A site made of exposed hydrophobic side chains and bare backbone poses two problems at once: a binder must cover the greasy surface while finding partners for the polar groups it buries. On this MoaD/ThiS family protein from a Candidatus Bathyarchaeota archaeon, the site ended in two glycines, which offer no side chains to hold. Every structure and binding effect described here was computed rather than measured.

Target sequence: MIMRVLFKFYGNLMNYFGEKASIEVEEGVTVQEALMKLKLVDGTPAYASIFVNTHLQMFIVFVSGKHADLNTRLKGENVEVTVLPPIMGG

Starting antibody Fv: VH: EVQLVESGGGLVQPGRSLRLSCAASGFTFSDYFMHWVRQVPGKGLEWVSGISELGTIIGYVKSVKGRFTISRDNAKNSLYLQMNSLRAEDTALYYCVKTRIDFEDGDSDMSWGQGTLVTVSS VL: DIQMTQSPSTLSASVGDRVTITCRASQSIKDYLAWYQQKPGKAPKFLIYKASNLARGTPSRFSGSGDGTEFSLTISSLQPDDFATYYCLEVFNPLPTFGQGTKVEIK

The predicted pose of the binder on its target:
């Protein structure tokens, strides 16, 4: 089954992806696998450039408003994945 | 009552190793992103390293990458910092810090320990 | 990466004075700025988030302003409890950066 993932980005990730990005993935993929389908605004694959190669990217993930992690599996037809810096309000 | 208690600091020679520990209580440890933050006495603060709730996301400041290793043991409610190849510049008070963001409020749940002093000197 | 510069480094003031501390970021951090208070021998205490919002428990005499690269913390009428060192912290990046601090001393 194909599902739609709406990503919402905060902090410096907005410089790479804008505030939002939408992709289609198979149901049951992990957050990490969904992130691997993202591309930078210039069209290059984003995951290695930002998340793997830097090792300095830390972030918190919410799936449909609840705390999640890279290994959380995505279910349903539509899901919102929020990605933000680990310290946002303070 | 939330408590974060750091230990393992001390006086060591350059090039040696120390292992810092932080014992947590009074909250669900596995729900929190954990960090090490250091402060040179009389100077500013520096965020050293962070680790996500399940340990899948880890970050280091450039000056310690390759020398320091953050880890956590959620069964023991403990956070660790293995510090190898210590340098004089690593001399600081090291704080254990927990964070969790309540996304609905935009507010943060943050607490700091009292710190453990690491002195790297000949 | 990003540099956070506070001014002044030290400020002498009397109880009742209006005190303003500034913080400058080397790049835009939008409103992703926090302010902390630290007293000797204590861990930092959270004061302000998102440049201008008071954290719970922060007295109303504290206010923050700014966006982009220029920020300020103001204490409208300095109290004895306010003599401390104040830090700004950018939280735009995953590993945040502190300013070097501003010490507020009794005159």
């Amino acid at each position: 089954m194909i599902m739609r993932v709406l990503f919402k980005f905060y902090g410096n990730l907005m410089n790479y992806f804008g505030e939002k990005a939408s992709i289609e993935v198979e149901e049951g993929v992990t957050v990490q696998e969904a992130l691997m389908k993202l591309k930078l605004v210039d069209g290059t694959p984003a995951y290695a450039s930002i998340f793997v190669n830097t090792h300095l990217q830390m972030f918190i993930v919410f799936v449909s408003g609840k705390h999640a992690d890279l290994n959380t599996r995505l279910k349903g037809e539509n899901v919102e994945v929020t990605v933000l810096p680990p310290i946002m309000g303070g | 009552e939330v408590q974060l208690v750091e230990s393992g600091g001390g006086l060591v020679q350059p090039g040696r190793s120390l292992r810092l520990s932080c014992a947590a209580s009074g909250f669900t440890f596995s729900d929190y992103f954990m960090h090490w933050v250091r402060q040179v006495p009389g100077k500013g603060l520096e965020w050293v390293s962070g680790i996500s709730e399940l340990g899948t996301i880890i970050g280091y400041v450039k000056s310690v990458k390759g020398r320091f290793t953050i880890s956590r043991d959620n069964a023991k409610n403990s956070l660790y910092l293995q510090m190898n190849s210590l340098r004089a510049e690593d001399t600081a008070l090291y704080y254990c810090v927990k964070t969790r963001i309540d996304f609905e409020d935009g507010d943060s749940d943050m607490s700091w320990g009292q710190g453990t002093l690491v002195t790297v000197s000949s | 990466d990003i540099q956070m510069t506070q001014s002044p480094s030290t400020l002498s003031a009397s109880v009742g004075d209006r005190v303003t501390i500034t913080c400058r970021a080397s790049q835009s951090i939008k409103d992703y700025l926090a302010w902390y208070q630290q007293k000797p021998g204590k861990a930092p205490k959270f004061l302000i988030y998102k440049a201008s919002n008071l954290a719970r428990g922060t007295p109303s005499r504290f206010s923050g302003s700014g966006d982009g690269t220029e920020f300020s913390l103001t204490i409208s009428s300095l109290q004895p409890d306010d003599f401390a060192t104040y830090y700004c912290l950018e939280v735009f990046n995953p590993l945040p950066t502190f300013g070097q601090g501003t010490k507020v001393e009794i005159k």

Numbering runs sequentially along each chain, and binder residues are labelled heavy or light.

## Variant 1: heavy 33, 52, 54

My read on heavy F33K, S52Q and L54M was a predicted loss in affinity, so the starting design stayed. Heavy Phe33 had covered target Met58, Ile60 and Pro86, a greasy patch probably ill suited to lysine. The variant could not be placed reliably, leaving that explanation tentative.

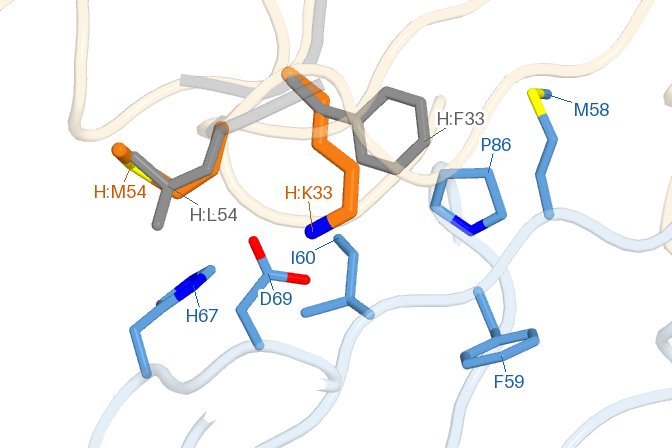
Heavy F33K and L54M are overlaid on the earlier pose near target Met58, Ile60 and Asp69, with old side chains gray, new ones orange and target residues blue. Each close-up shows one of several predicted models, with close polar atoms joined by dashes; the description keeps to bonds found in a majority of the models.

## Variant 2: heavy 57, 105; light 91

For predicted binding, heavy I57S and D105G with light V91T were highly beneficial, and all were carried forward. Heavy Ile57 had lain against target Met58, Phe59 and Leu70; serine instead hydrogen-bonded to the backbone of target Gln57. Heavy Gly105 grazed target Met88, while light Thr91 kept valine's contacts with target Ile87 and Met88. Unedited heavy Thr99 also gained a hydrogen bond to the target Pro86 backbone. Better backbone pairing may explain the shared gain.

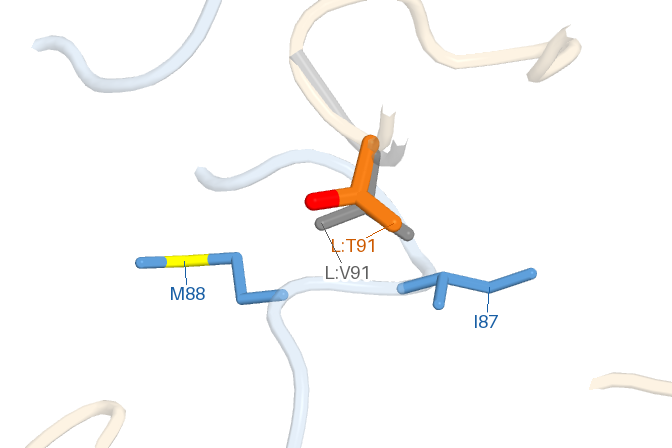
Light V91T is shown beside target Ile87 and Met88.

## Variant 3: heavy 103, 105; light 94

With heavy F103A and G105S plus light P94S, the modelled grip neither tightened nor loosened appreciably, and none was kept. Heavy Ala103 still touched target Phe62 but missed Gly65. Light Ser94 traded proline's contacts with target Phe59 and Pro86 for hydrogen bonds to the His55 and Met58 backbone. Gains and losses may have cancelled.

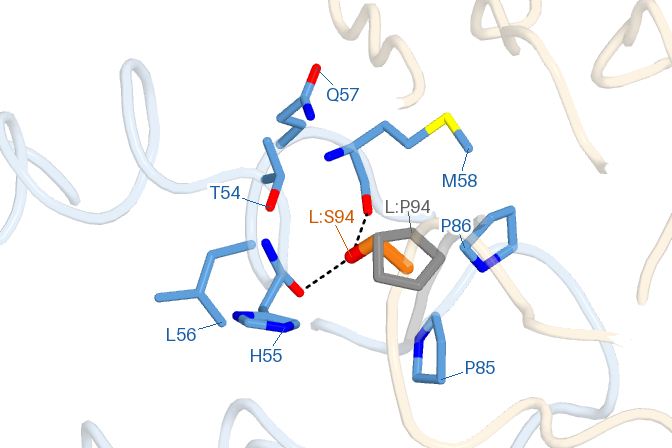
Light P94S is shown with target His55, Met58 and Pro86.

## Variant 4: heavy 33, 108; light 30, 91

For heavy F33M and S108D with light K30S and T91F, the computed verdict was strongly unfavorable. Heavy Met33 lost target Met58, light Ser30 lost target Met14, and heavy Asp108 left target Gly90. Light Phe91 retained threonine's partners, although its bulk may have disturbed heavy Thr99, whose backbone bond to the target disappeared.

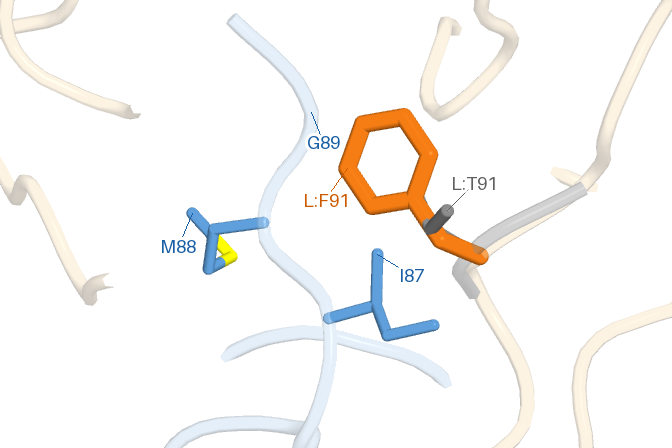
Light T91F is shown with target Ile87, Met88 and Gly89.

## Variant 5: heavy 54, 102

Prediction placed heavy L54G and D102T above the best design so far, and both were adopted. The contacts did not explain why. Heavy position 54 had no stable partner before or after, heavy position 102 only brushed target Phe62, and light Pro96 actually lost target Ile87. Removing a charge beside an aromatic ring may have helped.

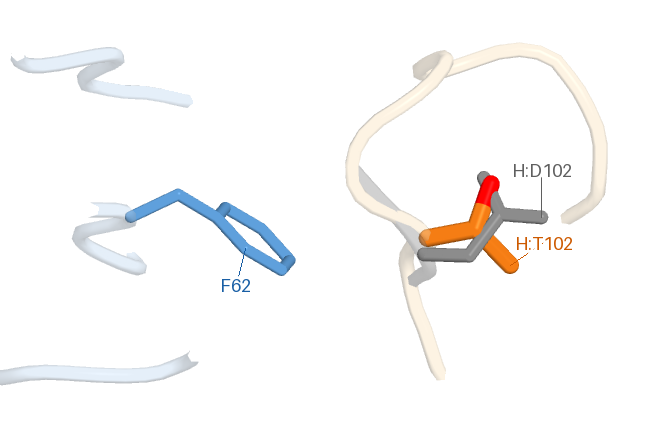
Heavy D102T is shown beside target Phe62.

## Variant 6: heavy 33, 58; light 32, 92

Once heavy F33L and I58V and light Y32M and F92H were made, the predicted interaction was badly undermined, with no dependable pose. Light Tyr32 had covered target Gly11, Met14 and Met88, and light Phe92 target Gly11, Asn12 and Asn15. Replacing both rings along with heavy Phe33 probably sacrificed too much broad, flat packing surface.

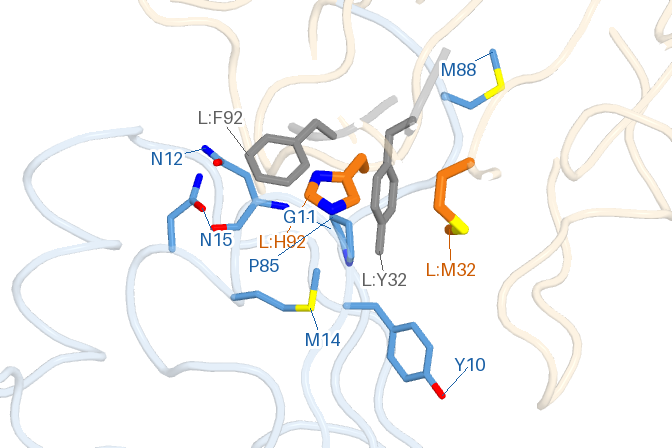
Light F92H and Y32M are shown with target Gly11, Asn12 and Met14.

## Variant 7: heavy 58, 102, 107, 108

I read heavy I58L, T102S, D107P and S108D as a large predicted loss in affinity. The original residues had only skimmed the target, yet the binder shifted, separating heavy Trp47 from target Met58 and light Tyr49 from target Gly90. Proline restricts backbone geometry and may have reshaped CDR-H3.

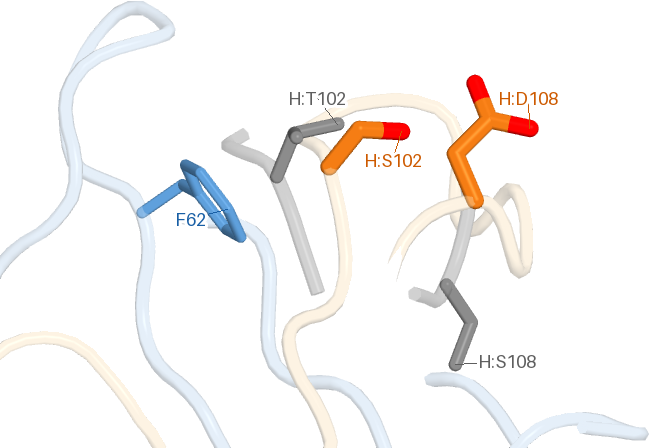
Heavy S108D and T102S are shown with target Phe62, the old binder overlaid on the new pose.

## Variant 8: light 30, 89

As far as modelled binding went, light K30Y and L89I were severely detrimental. Light Tyr30 rested on target Met14 as lysine had, and light Ile89 lost a faint touch on target Ile87, which light Pro96 regained. These modest changes left the large drop unexplained.

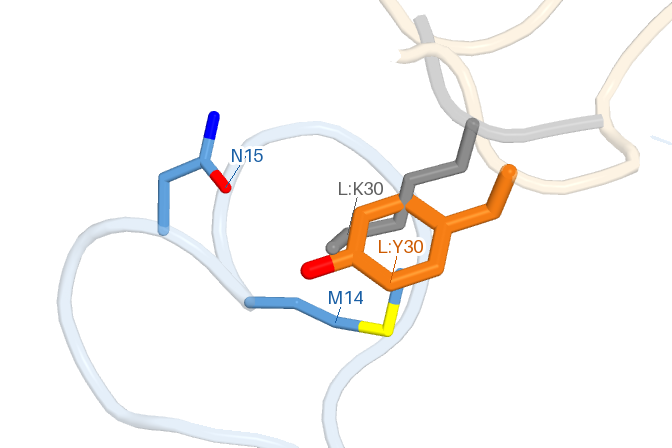
Light K30Y is shown with target Met14 and Asn15.

## Variant 9: heavy 102; light 95

With heavy T102Y and light L95T, the predicted grip loosened sharply. Heavy Thr102 had grazed target Phe62, while light Leu95 had leaned on target His55 and Met58. Tyrosine may have been too bulky, but without a trustworthy structure neither edit could be blamed.

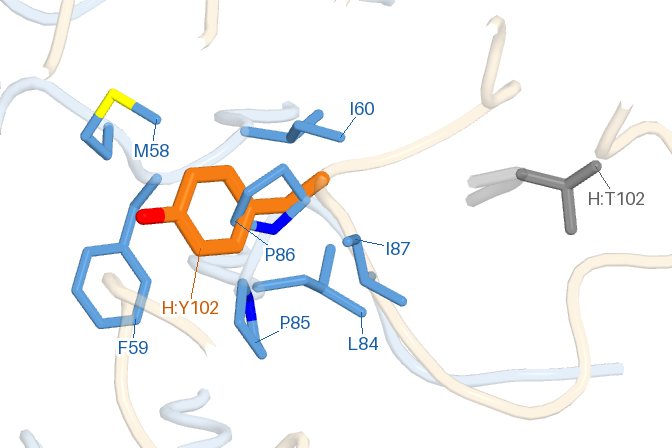
Heavy T102Y is overlaid on the earlier pose with target Ile60, Leu84 and Pro86.

## Variant 10: heavy 102, 103; light 91

For heavy T102D and F103L with light T91V, the predicted verdict was unfavorable. Heavy Asp102 made no lasting contact, heavy Leu103 exchanged target Gly65 for Leu84, and light Val91 added target Met88. Extra hydrophobic contact was evidently insufficient, and the restored charge may have carried a cost, consistent with variant 5.

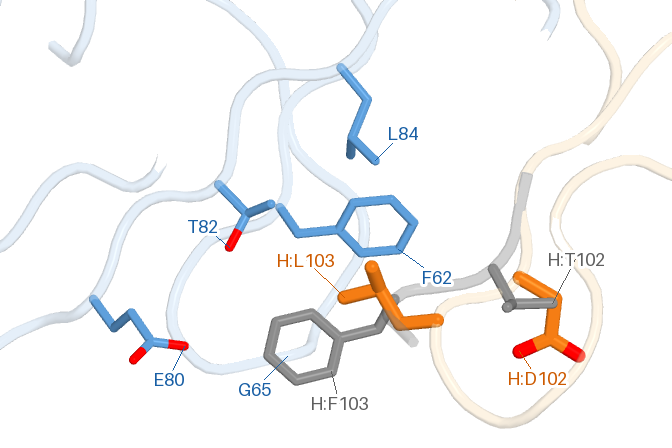
Heavy F103L and T102D are shown with target Phe62, Gly65 and Leu84.

## Variant 11: heavy 56, 58, 110; light 95

Heavy T56N, I58K and M110R with light L95T were computed to bind better than the best design so far, and all were carried forward. Heavy Met110 had lacked a stable partner, whereas arginine hydrogen-bonded to the target Gly89 backbone. Heavy Ser108 also paired backbone to backbone with target Gly90, which light Phe46 now touched. Arginine's long reach and hydrogen-bond donors plausibly suited this bare tail, though its effect was not isolated. Heavy Asn56 and Lys58 made little or no contact, and light Thr95 kept target His55 but lost Met58.

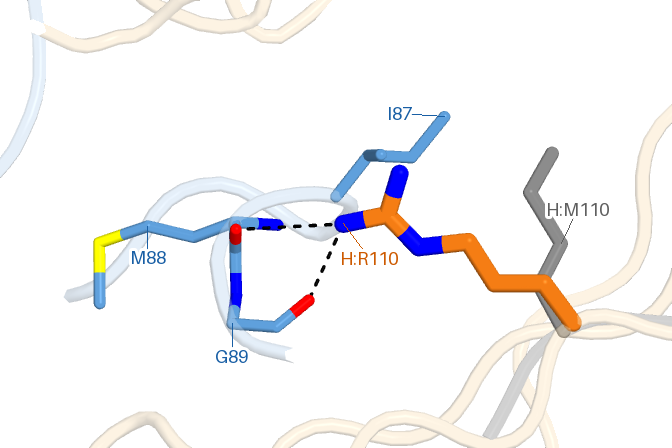
Heavy M110R is shown with target Ile87, Met88 and Gly89.

## Variant 12: heavy 99, 103, 105

After heavy T99V, F103L and G105D, the modelled interaction was greatly weakened. Valine resembles threonine in shape but lacks its hydroxyl, and the bond to target Pro86 vanished. So did the backbone bonds from heavy Gly105 and Ser108 to target Gly89 and Gly90, perhaps because the loop needed glycine's flexibility. Heavy Leu103 touched target Thr82 instead of Phe62 and Gly65.

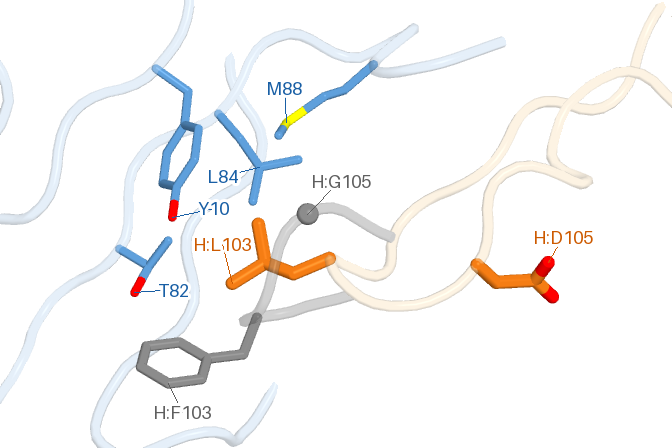
Heavy F103L and G105D are shown with target Thr82, Leu84 and Met88, the old binder overlaid on the new pose.

## Variant 13: heavy 53, 107, 109; light 91

My reading of heavy E53Q, D107N and D109L with light T91R was a steep fall in expected affinity. No reliable pose emerged. Light Thr91 had sat against target Ile87, probably an awkward place for a long, charged arginine. The hydrogen bond from heavy Glu53 to target His67 may also have suffered.

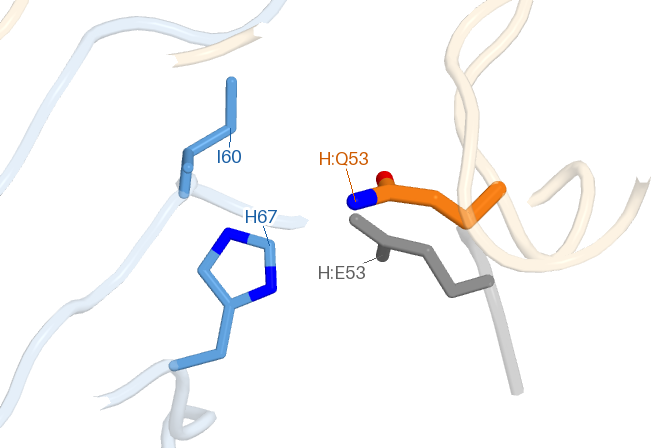
Heavy E53Q is shown with target Ile60 and His67.

## Variant 14: heavy 99, 105, 108, 110

For predicted binding, heavy T99V, G105D, S108D and R110Q were highly detrimental. Each original residue had hydrogen-bonded to the target backbone at Pro86, Gly89 or Gly90, and no replacement did. The new aspartates may also have repelled the target's terminal carboxylate.

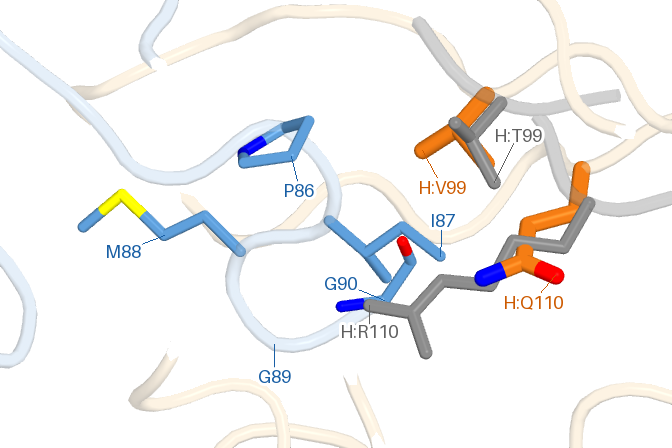
Heavy R110Q and T99V are shown with target Pro86 through Gly90.

## Variant 15: heavy 57, 103; light 53, 94

With heavy S57I and F103L plus light N53T and P94A, the computed grip slackened greatly. Heavy Ile57 touched target Gln57 and Met58 but had no hydroxyl for serine's hydrogen bond. Light Ala94 lost target His55, and heavy Thr99 lost target Pro86 and Ile87. Packing apparently substituted poorly for backbone recognition, echoing variant 2.

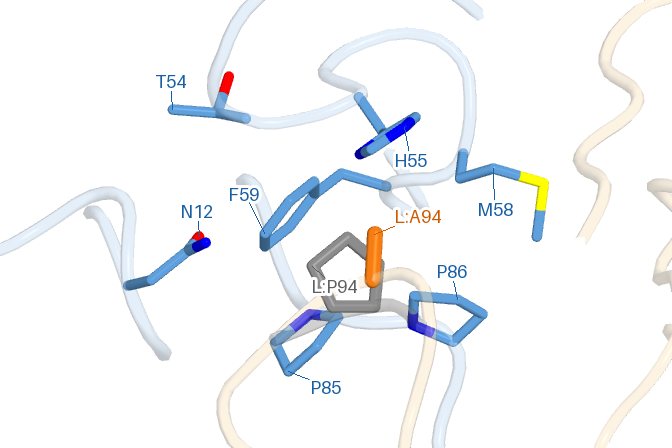
Light P94A is shown with target His55, Met58, Phe59 and Pro86.

## Variant 16: heavy 99, 108; light 92, 95

On heavy T99Q and S108G with light F92D and T95S, the modelled verdict was very unfavorable, and the pose was uncertain. Glutamine may have been too long to reproduce threonine's bond to target Pro86, while aspartate removed the ring covering target Gly11, Asn12 and Asn15.

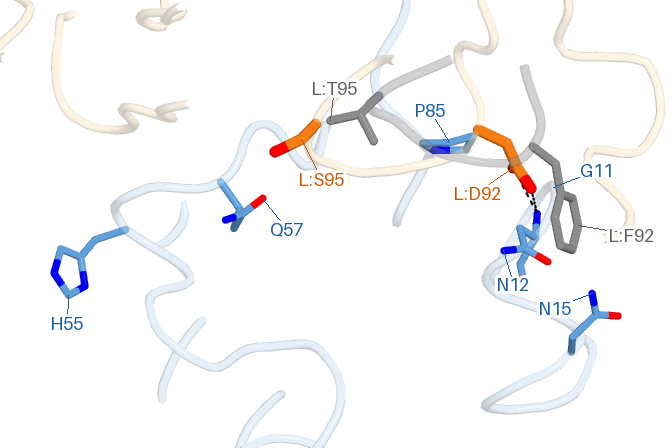
Light F92D and T95S are shown with target Asn12, Asn15 and His55.

## Variant 17: light 32, 93, 95

Prediction put light Y32F, N93S and T95S far below the best design so far. Lacking tyrosine's hydroxyl, light Phe32 made no bond to the target Gly11 backbone, and it also lost target Met14 and Met88. Light Ser93 lost the bond to target Asn12, and light Ser95 scarcely reached target His55. Individually conservative trims seemed to add up.

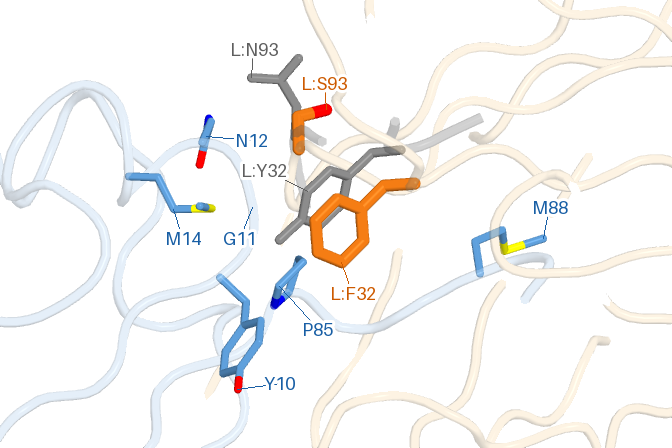
Light Y32F and N93S are shown with target Gly11, Asn12 and Met14.

## Variant 18: heavy 57, 107, 108; light 92

Once heavy S57Q, D107S and S108T and light F92N were made, the expected interaction was severely undermined. No convincing pose was available to explain it. Losing the light Phe92 ring, or overshooting the short reach from heavy Ser57 to target Gln57, could have contributed.

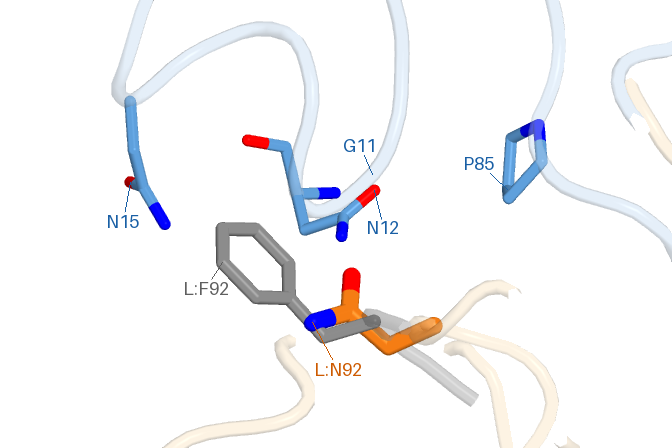
Light F92N is shown with target Gly11, Asn12 and Asn15.

## What the target wants

The best design was variant 11, which included the edits of variants 2 and 5 and was predicted to bind far better than the start.

Final sequence: VH: EVQLVESGGGLVQPGRSLRLSCAASGFTFSDYFMHWVRQVPGKGLEWVSGISEGGNSKGYVKSVKGRFTISRDNAKNSLYLQMNSLRAEDTALYYCVKTRITFEGGDSDRSWGQGTLVTVSS VL: DIQMTQSPSTLSASVGDRVTITCRASQSIKDYLAWYQQKPGKAPKFLIYKASNLARGTPSRFSGSGDGTEFSLTISSLQPDDFATYYCLETFNPTPTFGQGTKVEIK

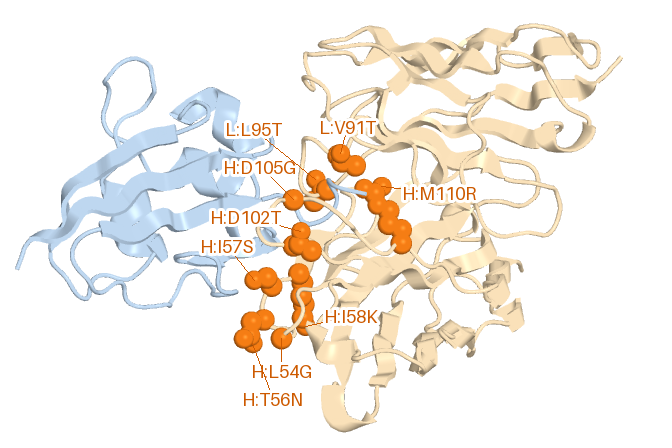
The whole final complex is shown with the target pale blue, the binder pale orange and side chains differing from the start as orange spheres.

The predictions favored hydrophobic cover over the target's greasy center: heavy Phe33 on target Met58, Ile60 and Pro86, heavy Ile101 on target Ile60, Leu84 and Pro86 through Met88, and compact light Thr91 against target Ile87. Around target Gly11 and Asn12, they favored aromatic light Tyr32 and Phe92 alongside the amide of light Asn93.

They also favored partners for exposed target backbone: small hydroxyl side chains at heavy 57 and 99, and heavy Gly105, Ser108 and Arg110 along the glycine tail. Heavy Ala103 and light Ser94 were tolerated in one combination.

Because edits always came in groups, the warnings are inferences. The predictions argued against aspartate at heavy 105 or 108, bulk at light 91, replacing heavy Thr99, and exchanging the aromatic residues at heavy 33, light 32 and light 92.